The surface this nanobody covered on the bacterial small ribosomal subunit protein bS6 had two parts: a helix bearing acidic and polar side chains, and a neighboring strand where valines sit among charged residues. Every structure and outcome described here was computed from a predicted interface, and none was measured.

The target sequence: MRKYEVLFIANPDIDEDSLNGVIEKISGWIQASGGVVEKVENWGKKRLTYRIQKQRDGQYVLITANMEPSATKELSNNLRFVESIIRSMITLVEE

The starting nanobody: EVQLVESGGGVVQPGGSLRLSCVASRIAVSKRYMAWYRQTPGNQRDWLATIYIRGLLKYADSVKGRFTVSRDNAKNTVYLQMNSLRPEDTALYYCRDLNGGYWGQGTLVTVSS

This is the structural model for those sequences.
């Protein structure tokens, strides 16, 4: 188990219920791989220069989770099929 | 300042049941991802269960089928129903607000014959 940050940007017009649905779907994938969601931060429409090369308008959510490194590839692949996600990245948290 | 106050811990025999409560202030549990953890001396806190805003429930394999997480939005309270308790369930039990990262102070559960 290692600590990862899963940052995703959803469509700017996504409603709150749909956004929580995306969060729960991602959390379900993390749990199915044996991981644990440790924190869920909704950053809203704020732009973040840290760790993102190009910023986009949208709803920003950061999920912090403990995961096996091997599970991050499967999660990344699954995230590509979520229509409401414009962009995502998974980053290992340095200790 | 968010406060989470756990209660309902105590001493129970193996096979018994307890219901833990976590009362929140300054947040609405209906708008938060809420979780239960436990800790034994000298160990990290172990995740047990999460209740999500839309009602999704997730459990650690060690407690699946024995523990049930729920909430009462009117009382701003999250519950952990613990059935078929075993000596290895002896621990300090915490609730946590996953959105803010806040912890309660914990409630002690002792399972012994």
């Amino acid at each position: 188990m290692r600590k990862y940050e899963v940052l995703f940007i959803a469509n700017p017009d996504i409603d709150e219920d749909s956004l929580n649905g995306v969060i729960e779907k991602i959390s379900g994938w993390i749990q199915a791989s044996g991981g644990v969601v440790e924190k869920v931060e909704n950053w809203g429409k704020k732009r973040l220069t840290y760790r993102i090369q190009k910023q986009r308008d949208g709803q920003y959510v950061l999920i912090t989770a403990n995961m096996e490194p091997s599970a991050t590839k499967e999660l990344s692949n699954n995230l590509r099929f979520v229509e409401s996600i414009i962009r995502s990245m998974i980053t290992l948290v340095e200790e | 300042e968010v406060q989470l106050v756990e209660s309902g811990g105590g001493v129970v025999q193996p096979g018994g049941s307890l219901r833990l409560s976590c009362v929140a202030s300054r947040i609405a549990v209906s708008k938060r991802y809420m979780a239960w953890y436990r800790q034994t001396p000298g160990n990290q806190r172990d995740w047990l269960a999460t209740i999500y805003i839309r009602g999704l429930l997730k459990y650690a394999d060690s407690v699946k089928g024995r523990f049930t997480v729920s909430r009462d939005n009117a009382k701003n309270t999250v519950y952990l129903q613990m059935n078929s308790l075993r000596p290895e369930d002896t621990a300090l039990y915490y609730c946590r607000d996953l959105n803010g990262g806040y912890w309660g102070q914990g409630t002690l559960v002792t399972v012994s014959s």

Residues are numbered sequentially along each chain. At the start, the binder's CDR2 loop lay against the target helix from Asp17 to Gln31, while CDR3 met the strand at Glu38 and Val40. Each mutant was built on, and compared with, the best design so far, called the template.

## Mutant 1: R54S/Y59N/L98D

The predicted effect of R54S/Y59N/L98D was strongly unfavorable for binding. In the template, Arg54 formed a salt bridge with the target's Asp17, Leu98 rested against its Glu38, and Tyr59 had no steady contact. The mutant could not be placed reliably, so its contacts were unknown. Plausibly, serine gave up a useful charge while aspartate put one acid beside another.

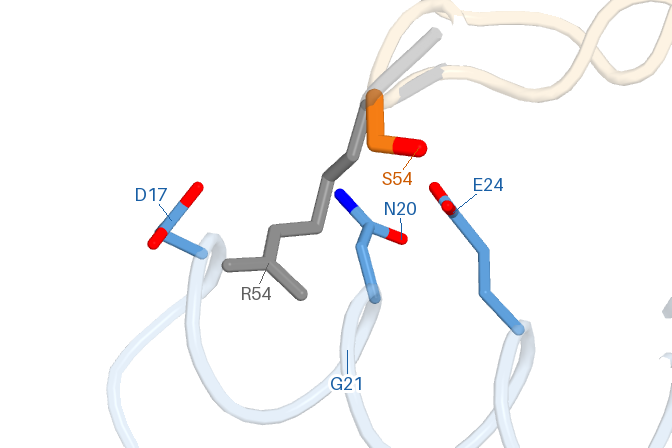
R54S laid onto the template's pose, with the old side chain in gray, the new one in orange, and target residues Asp17, Asn20, Gly21 and Glu24 in blue. Throughout, dashed lines are the polar contacts of just the one model drawn; the description keeps to bonds found in a majority of the models.

## Mutant 2: I53F/R54H/R96G

I53F/R54H/R96G is worth a look, because it severely impaired predicted binding. The binder's Ile53 had touched the target's Asn20, while Arg54 and Arg96 paired with its Asp17 and Glu38. No clear binding mode emerged. Removing both arginines from an acidic surface may explain that, though the bulkier phenylalanine could have contributed.

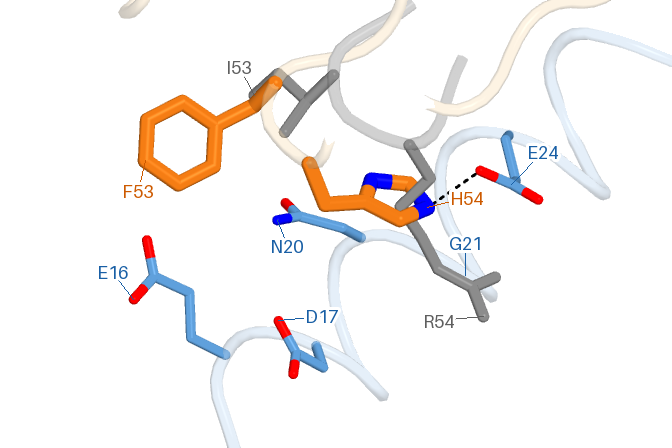
R54H and I53F beside target residues Glu16, Asp17, Asn20, Gly21 and Glu24.

## Mutant 3: Y33L/I53F/Y59Q

According to the model, Y33L/I53F/Y59Q likely diminished binding a great deal. Tyr33 in CDR1 had spanned helix and strand, hydrogen bonding to the target's Asn20 and leaning on Ile23 and Val40. Leucine cannot make that bond, but with several edits and an uncertain placement, the cause stayed open.

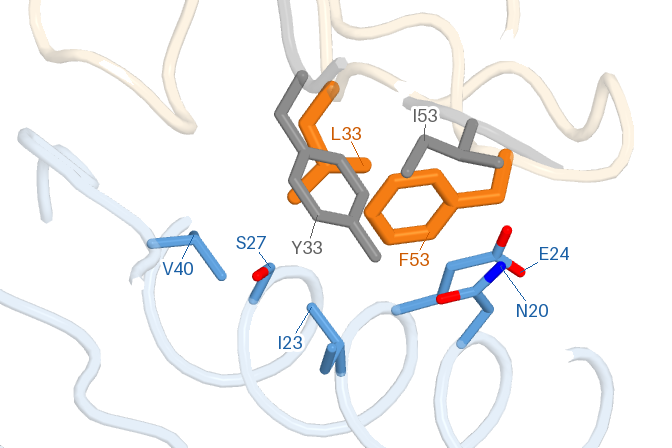
Y33L and I53F with target residues Asn20, Ile23, Glu24, Ser27 and Val40.

## Mutant 4: Y52F/R96L

When Y52F/R96L was made, predicted binding went down sharply. Tyr52 in CDR2 had lain against the target's Glu24 and Ser27, and Arg96 in CDR3 had held Glu38 by both side chain and backbone. The new contacts were unresolved. Phenylalanine keeps the ring, whereas leucine offers neither charge nor a side-chain hydrogen bond, making R96L the likelier culprit.

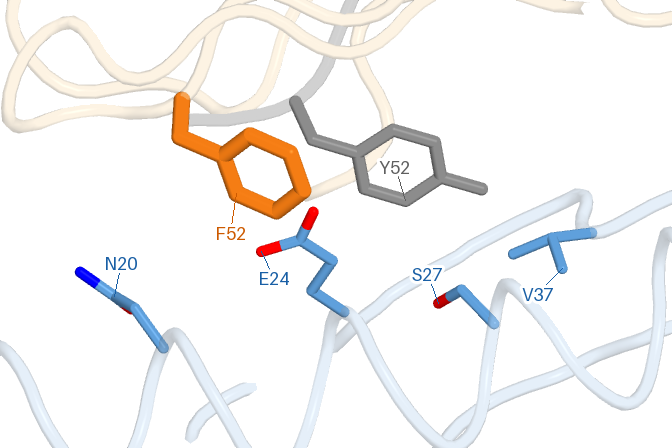
Y52F near target residues Asn20, Glu24, Ser27 and Val37.

## Mutant 5: I53V

Relative to the template, I53V made the modelled interaction neither stronger nor weaker. Valine touched the target's Asn20 just as isoleucine had, suggesting that the extra carbon added little at this CDR2 position. The starting design remained the template.

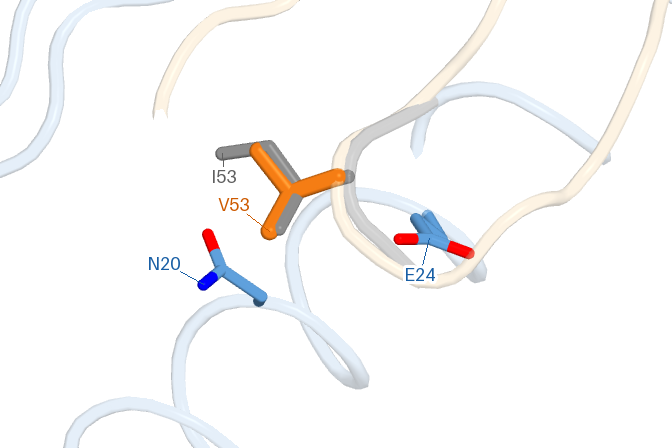
I53V next to target residues Asn20 and Glu24.

## Mutant 6: G55R/L98M/N99W

With G55R/L98M/N99W, predicted binding weakened greatly. The binder's Gly55 had only grazed the target's Glu24, but Leu98 and Asn99 had both hydrogen bonded to the backbone of its Val40. The mutant found no dependable fit. Tryptophan may have crowded the strand pairing, or replacing glycine may have strained CDR2.

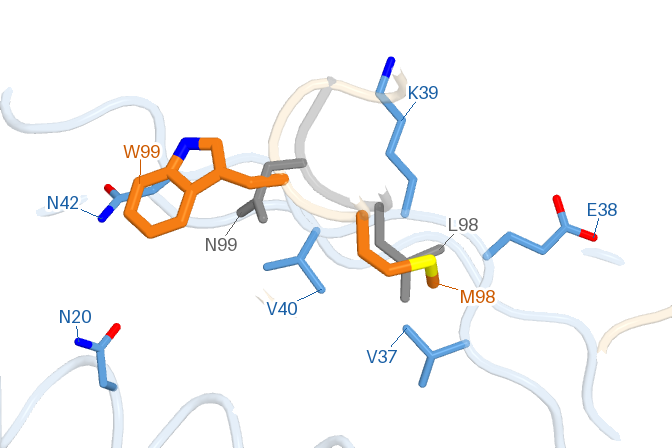
N99W and L98M with target residues including Val37, Glu38, Lys39 and Val40.

## Mutant 7: L56M

The computed effect of L56M was favorable for binding. Methionine lay against the target's Glu24, as leucine had, and the binder's framework Tyr37 gained packing against the target's Glu38. A flexible, unbranched side chain may fit the helix better, although the local contacts did not explain the gain. This mutant became the template.

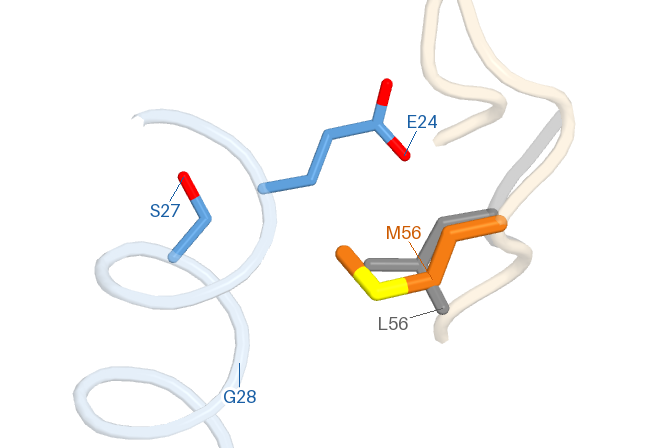
L56M beside target residues Glu24, Ser27 and Gly28.

## Mutant 8: Y52F/I53L/N99I

Y52F/I53L/N99I deserves a look, because it badly impaired modelled binding. The CDR2 edits were conservative changes to residues touching the target's Asn20, Glu24 and Ser27. In CDR3, isoleucine replaced the polar Asn99, which had bonded to the target's Val40 backbone. That seemed the likeliest problem, though no trustworthy complex was available to confirm it.

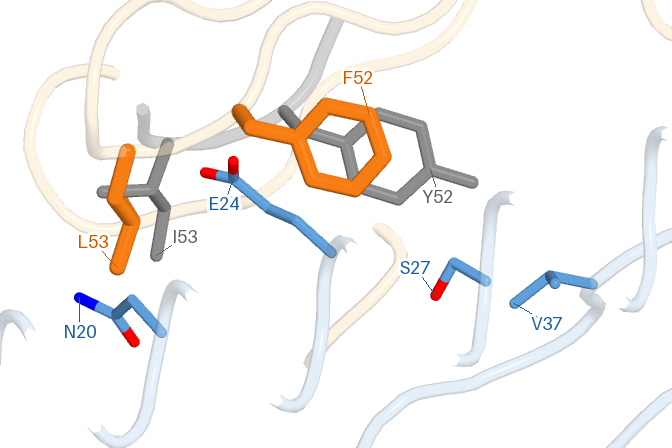
Y52F and I53L with target residues Asn20, Glu24, Ser27 and Val37.

## Mutant 9: Y33R/R54Y

From what the model said, Y33R/R54Y likely diminished binding by a wide margin. The binder's Arg54 had stretched along the target helix from Asp17 to Glu24, and tyrosine could not replace its salt bridge. Arg33 would also bring a charge near the target's hydrophobic Ile23 and Val40. Either could explain why the nanobody's position became uncertain.

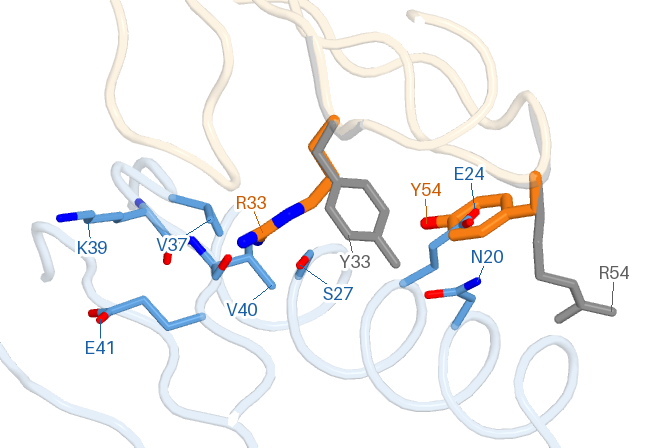
R54Y and Y33R laid onto the template's pose, with target residues including Asn20, Glu24 and Val40.

## Mutant 10: R54Y/K58T/L98Y

Making R54Y/K58T/L98Y sent predicted binding far down. The target's Asp17 again lost its arginine partner, threonine offered less reach toward its Gln31 than Lys58 had, and tyrosine added bulk where Leu98 had met its Glu38. No convincing arrangement emerged, and the effects could not be separated.

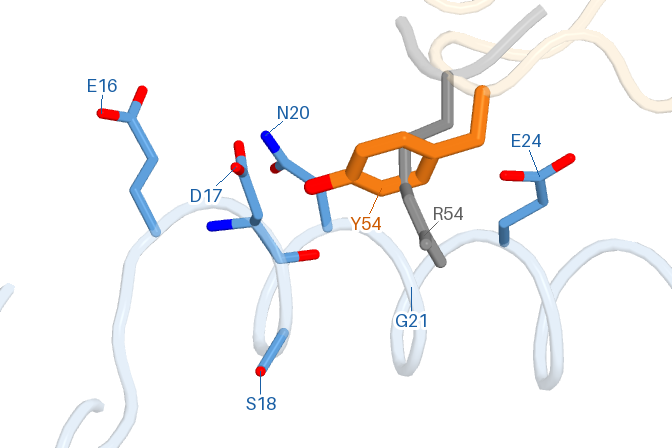
R54Y among target residues including Asp17, Asn20, Gly21 and Glu24.

## Mutant 11: Y52L/K58T

Compared with the template, Y52L/K58T made the computed interaction much weaker. The binder's Tyr52 and Lys58 had together covered the target's Glu24, Ser27 and Gln31. The mutant's contacts could not be assigned, but the smaller, branched replacements may have left those helical turns poorly covered.

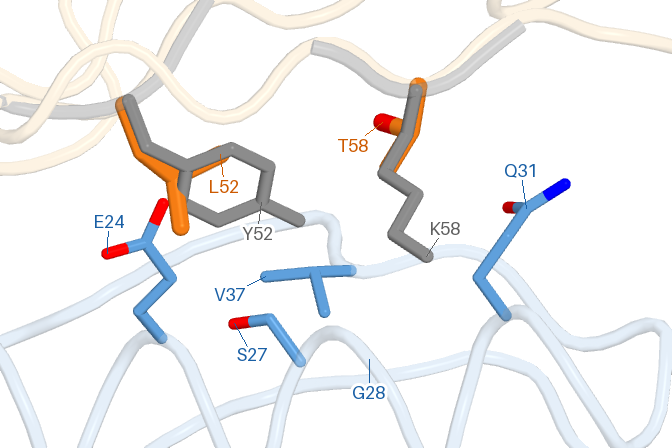
Y52L and K58T with target residues Glu24, Ser27, Gly28, Gln31 and Val37.

## Mutant 12: L98F/G100D

With L98F/G100D, expected binding fell steeply. In CDR3, Leu98 had paired backbone to backbone with the target's Val40, and Gly100 had just brushed its Lys39. Aspartate might seem a natural partner for that lysine, yet no stable placement was predicted. Perhaps the loop could not accommodate a ring or spare its glycine.

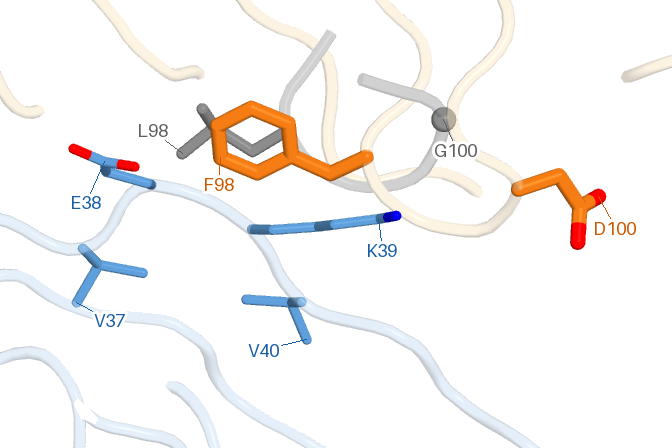
L98F and G100D along target residues Val37, Glu38, Lys39 and Val40.

## Mutant 13: I53V/K58Q/R96W

I53V/K58Q/R96W came out as favorable for predicted binding. The binder's Val53 still touched the target's Asn20. Gln58 kept lysine's contact with the target's Gln31 and added a hydrogen bond to the Ser27 backbone, a job well suited to an amide.

In CDR3, Trp96 lost the salt bridge to the target's Glu38 but kept a hydrogen bond to its backbone; tryptophan, like arginine, carries an NH donor. Elsewhere, the binder's Tyr37 let go of Glu38, and Leu98 gained contact with the target's Val37. Since I53V alone had been neutral, the gain probably came from K58Q, R96W or the combination. All three were carried forward.

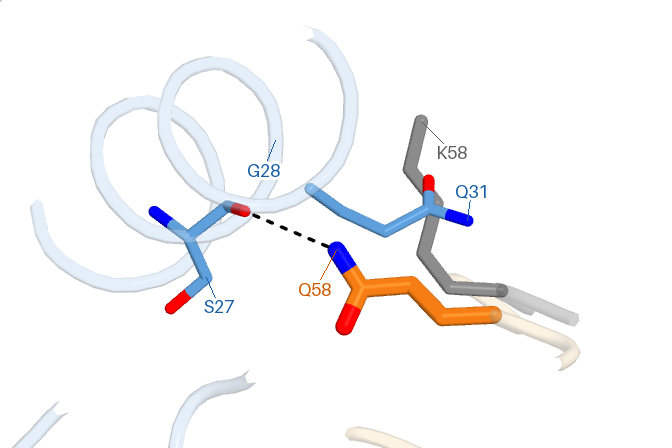
K58Q beside target residues Ser27, Gly28 and Gln31.

## Mutant 14: Y33W/L98P

Y33W/L98P merits a look, because it heavily impaired computed binding. Proline lacks a backbone NH and restricts the chain, so it may have broken Leu98's pairing with the target's Val40. Tryptophan also needed more room than Tyr33 had between helix and strand. The resulting complex was too uncertain to tell which mattered.

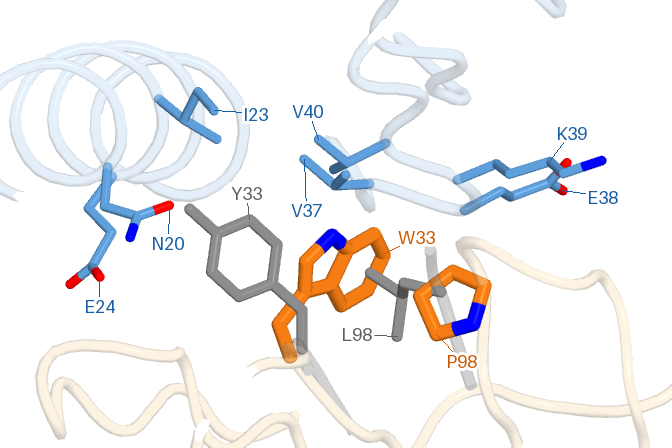
Y33W and L98P laid onto the template's pose, with target residues including Asn20, Ile23, Glu38 and Val40.

## Mutant 15: Y33K/Y59N

By the model's account, Y33K/Y59N likely diminished binding severely. Lysine put a charge where the binder's Tyr33 had met the target's Ile23 and Val40. Tyr59 by now made a backbone hydrogen bond with the target's Gln31, which asparagine might have disturbed indirectly. Neither idea could be checked, as the mutant had no well-defined position.

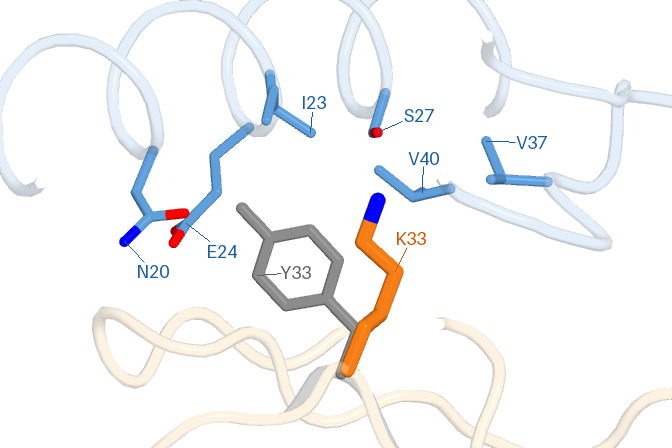
Y33K laid onto the template's pose, with target residues including Asn20, Ile23 and Val40.

## Mutant 16: Y52H/M56L/G101N

Once Y52H/M56L/G101N was made, predicted binding dropped a long way. Against the target's Glu24, the edits put a smaller, more polar ring at binder position 52 and undid the helpful methionine at 56. Gly101 had only skimmed the target's Lys39, but may have mattered for CDR3's shape. No reliable new contacts could be read.

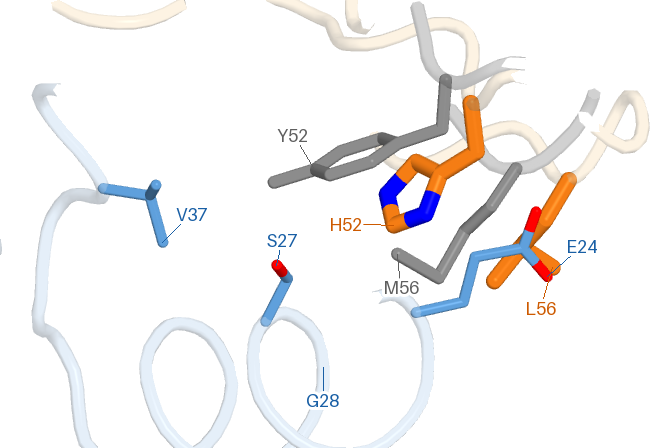
Y52H and M56L near target residues Glu24, Ser27, Gly28 and Val37.

## Mutant 17: Y33N/Y52F

Relative to the template, Y33N/Y52F made the predicted interaction stronger. The binder's Phe52 kept the ring against the target's Glu24 and Ser27. Asn33 gave up tyrosine's contacts with the target's Asn20 and Ile23, and scarcely reached Val40.

The gains appeared elsewhere: Met56 added a backbone hydrogen bond with the target's Glu24 and contact with its Ser27, while Trp96 settled against its Lys39. A small, neutral residue at 33 may have let the loops sit closer, but neither edit was tested alone. Both were kept, and the earlier losses involving Y52F probably reflected its companion edits or the older templates.

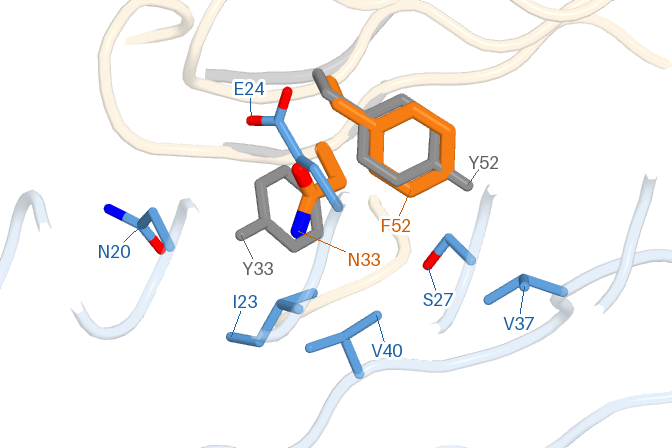
Y52F and Y33N with target residues Asn20, Ile23, Glu24, Ser27, Val37 and Val40.

## What bS6 wants from a binder

Mutant 17 was the best design overall, carrying Y33N/Y52F/I53V/L56M/K58Q/R96W. Its interface was modelled with confidence, and its predicted binding was far better than the starting nanobody's.

The final sequence: EVQLVESGGGVVQPGGSLRLSCVASRIAVSKRNMAWYRQTPGNQRDWLATIFVRGMLQYADSVKGRFTVSRDNAKNTVYLQMNSLRPEDTALYYCWDLNGGYWGQGTLVTVSS

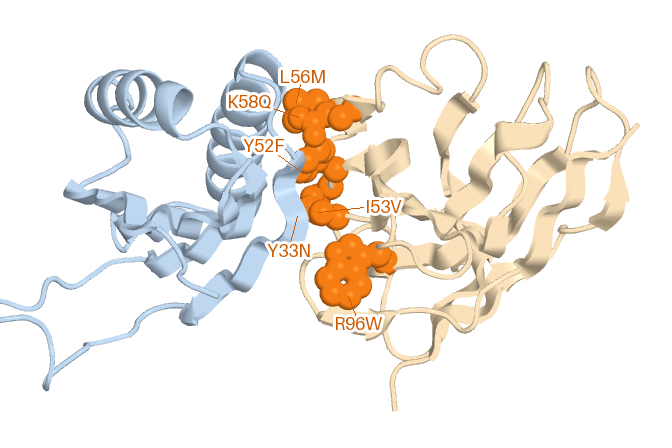
The whole final complex, with the target in pale blue, the binder in pale orange, and side chains that differ from the start as orange spheres.

Along the target helix, the predictions favored a CDR2 with arginine at 54 to pair with Asp17, a phenyl ring at 52 and methionine at 56 to cover Glu24 and Ser27, and valine or isoleucine at 53 against Asn20. The binder's Gln58 and Tyr59 extended that grip with hydrogen bonds to the target's Ser27 and Gln31.

Along the strand, they favored hydrogen bonds to the target's backbone: a donor such as tryptophan at binder position 96 for Glu38, and Leu98 and Asn99 for Val40. The framework's Trp47 covered the target's Val36. The salt bridge to Glu38 was dispensable in this setting, as was the ring at binder position 33.

The predictions argued against replacing the binder's Arg54, Leu98 or Asn99, removing the donor at 96, putting a positive charge at 33, or substituting the loop glycines. Those changes were only ever tried alongside other edits, so each is a caution drawn from combinations.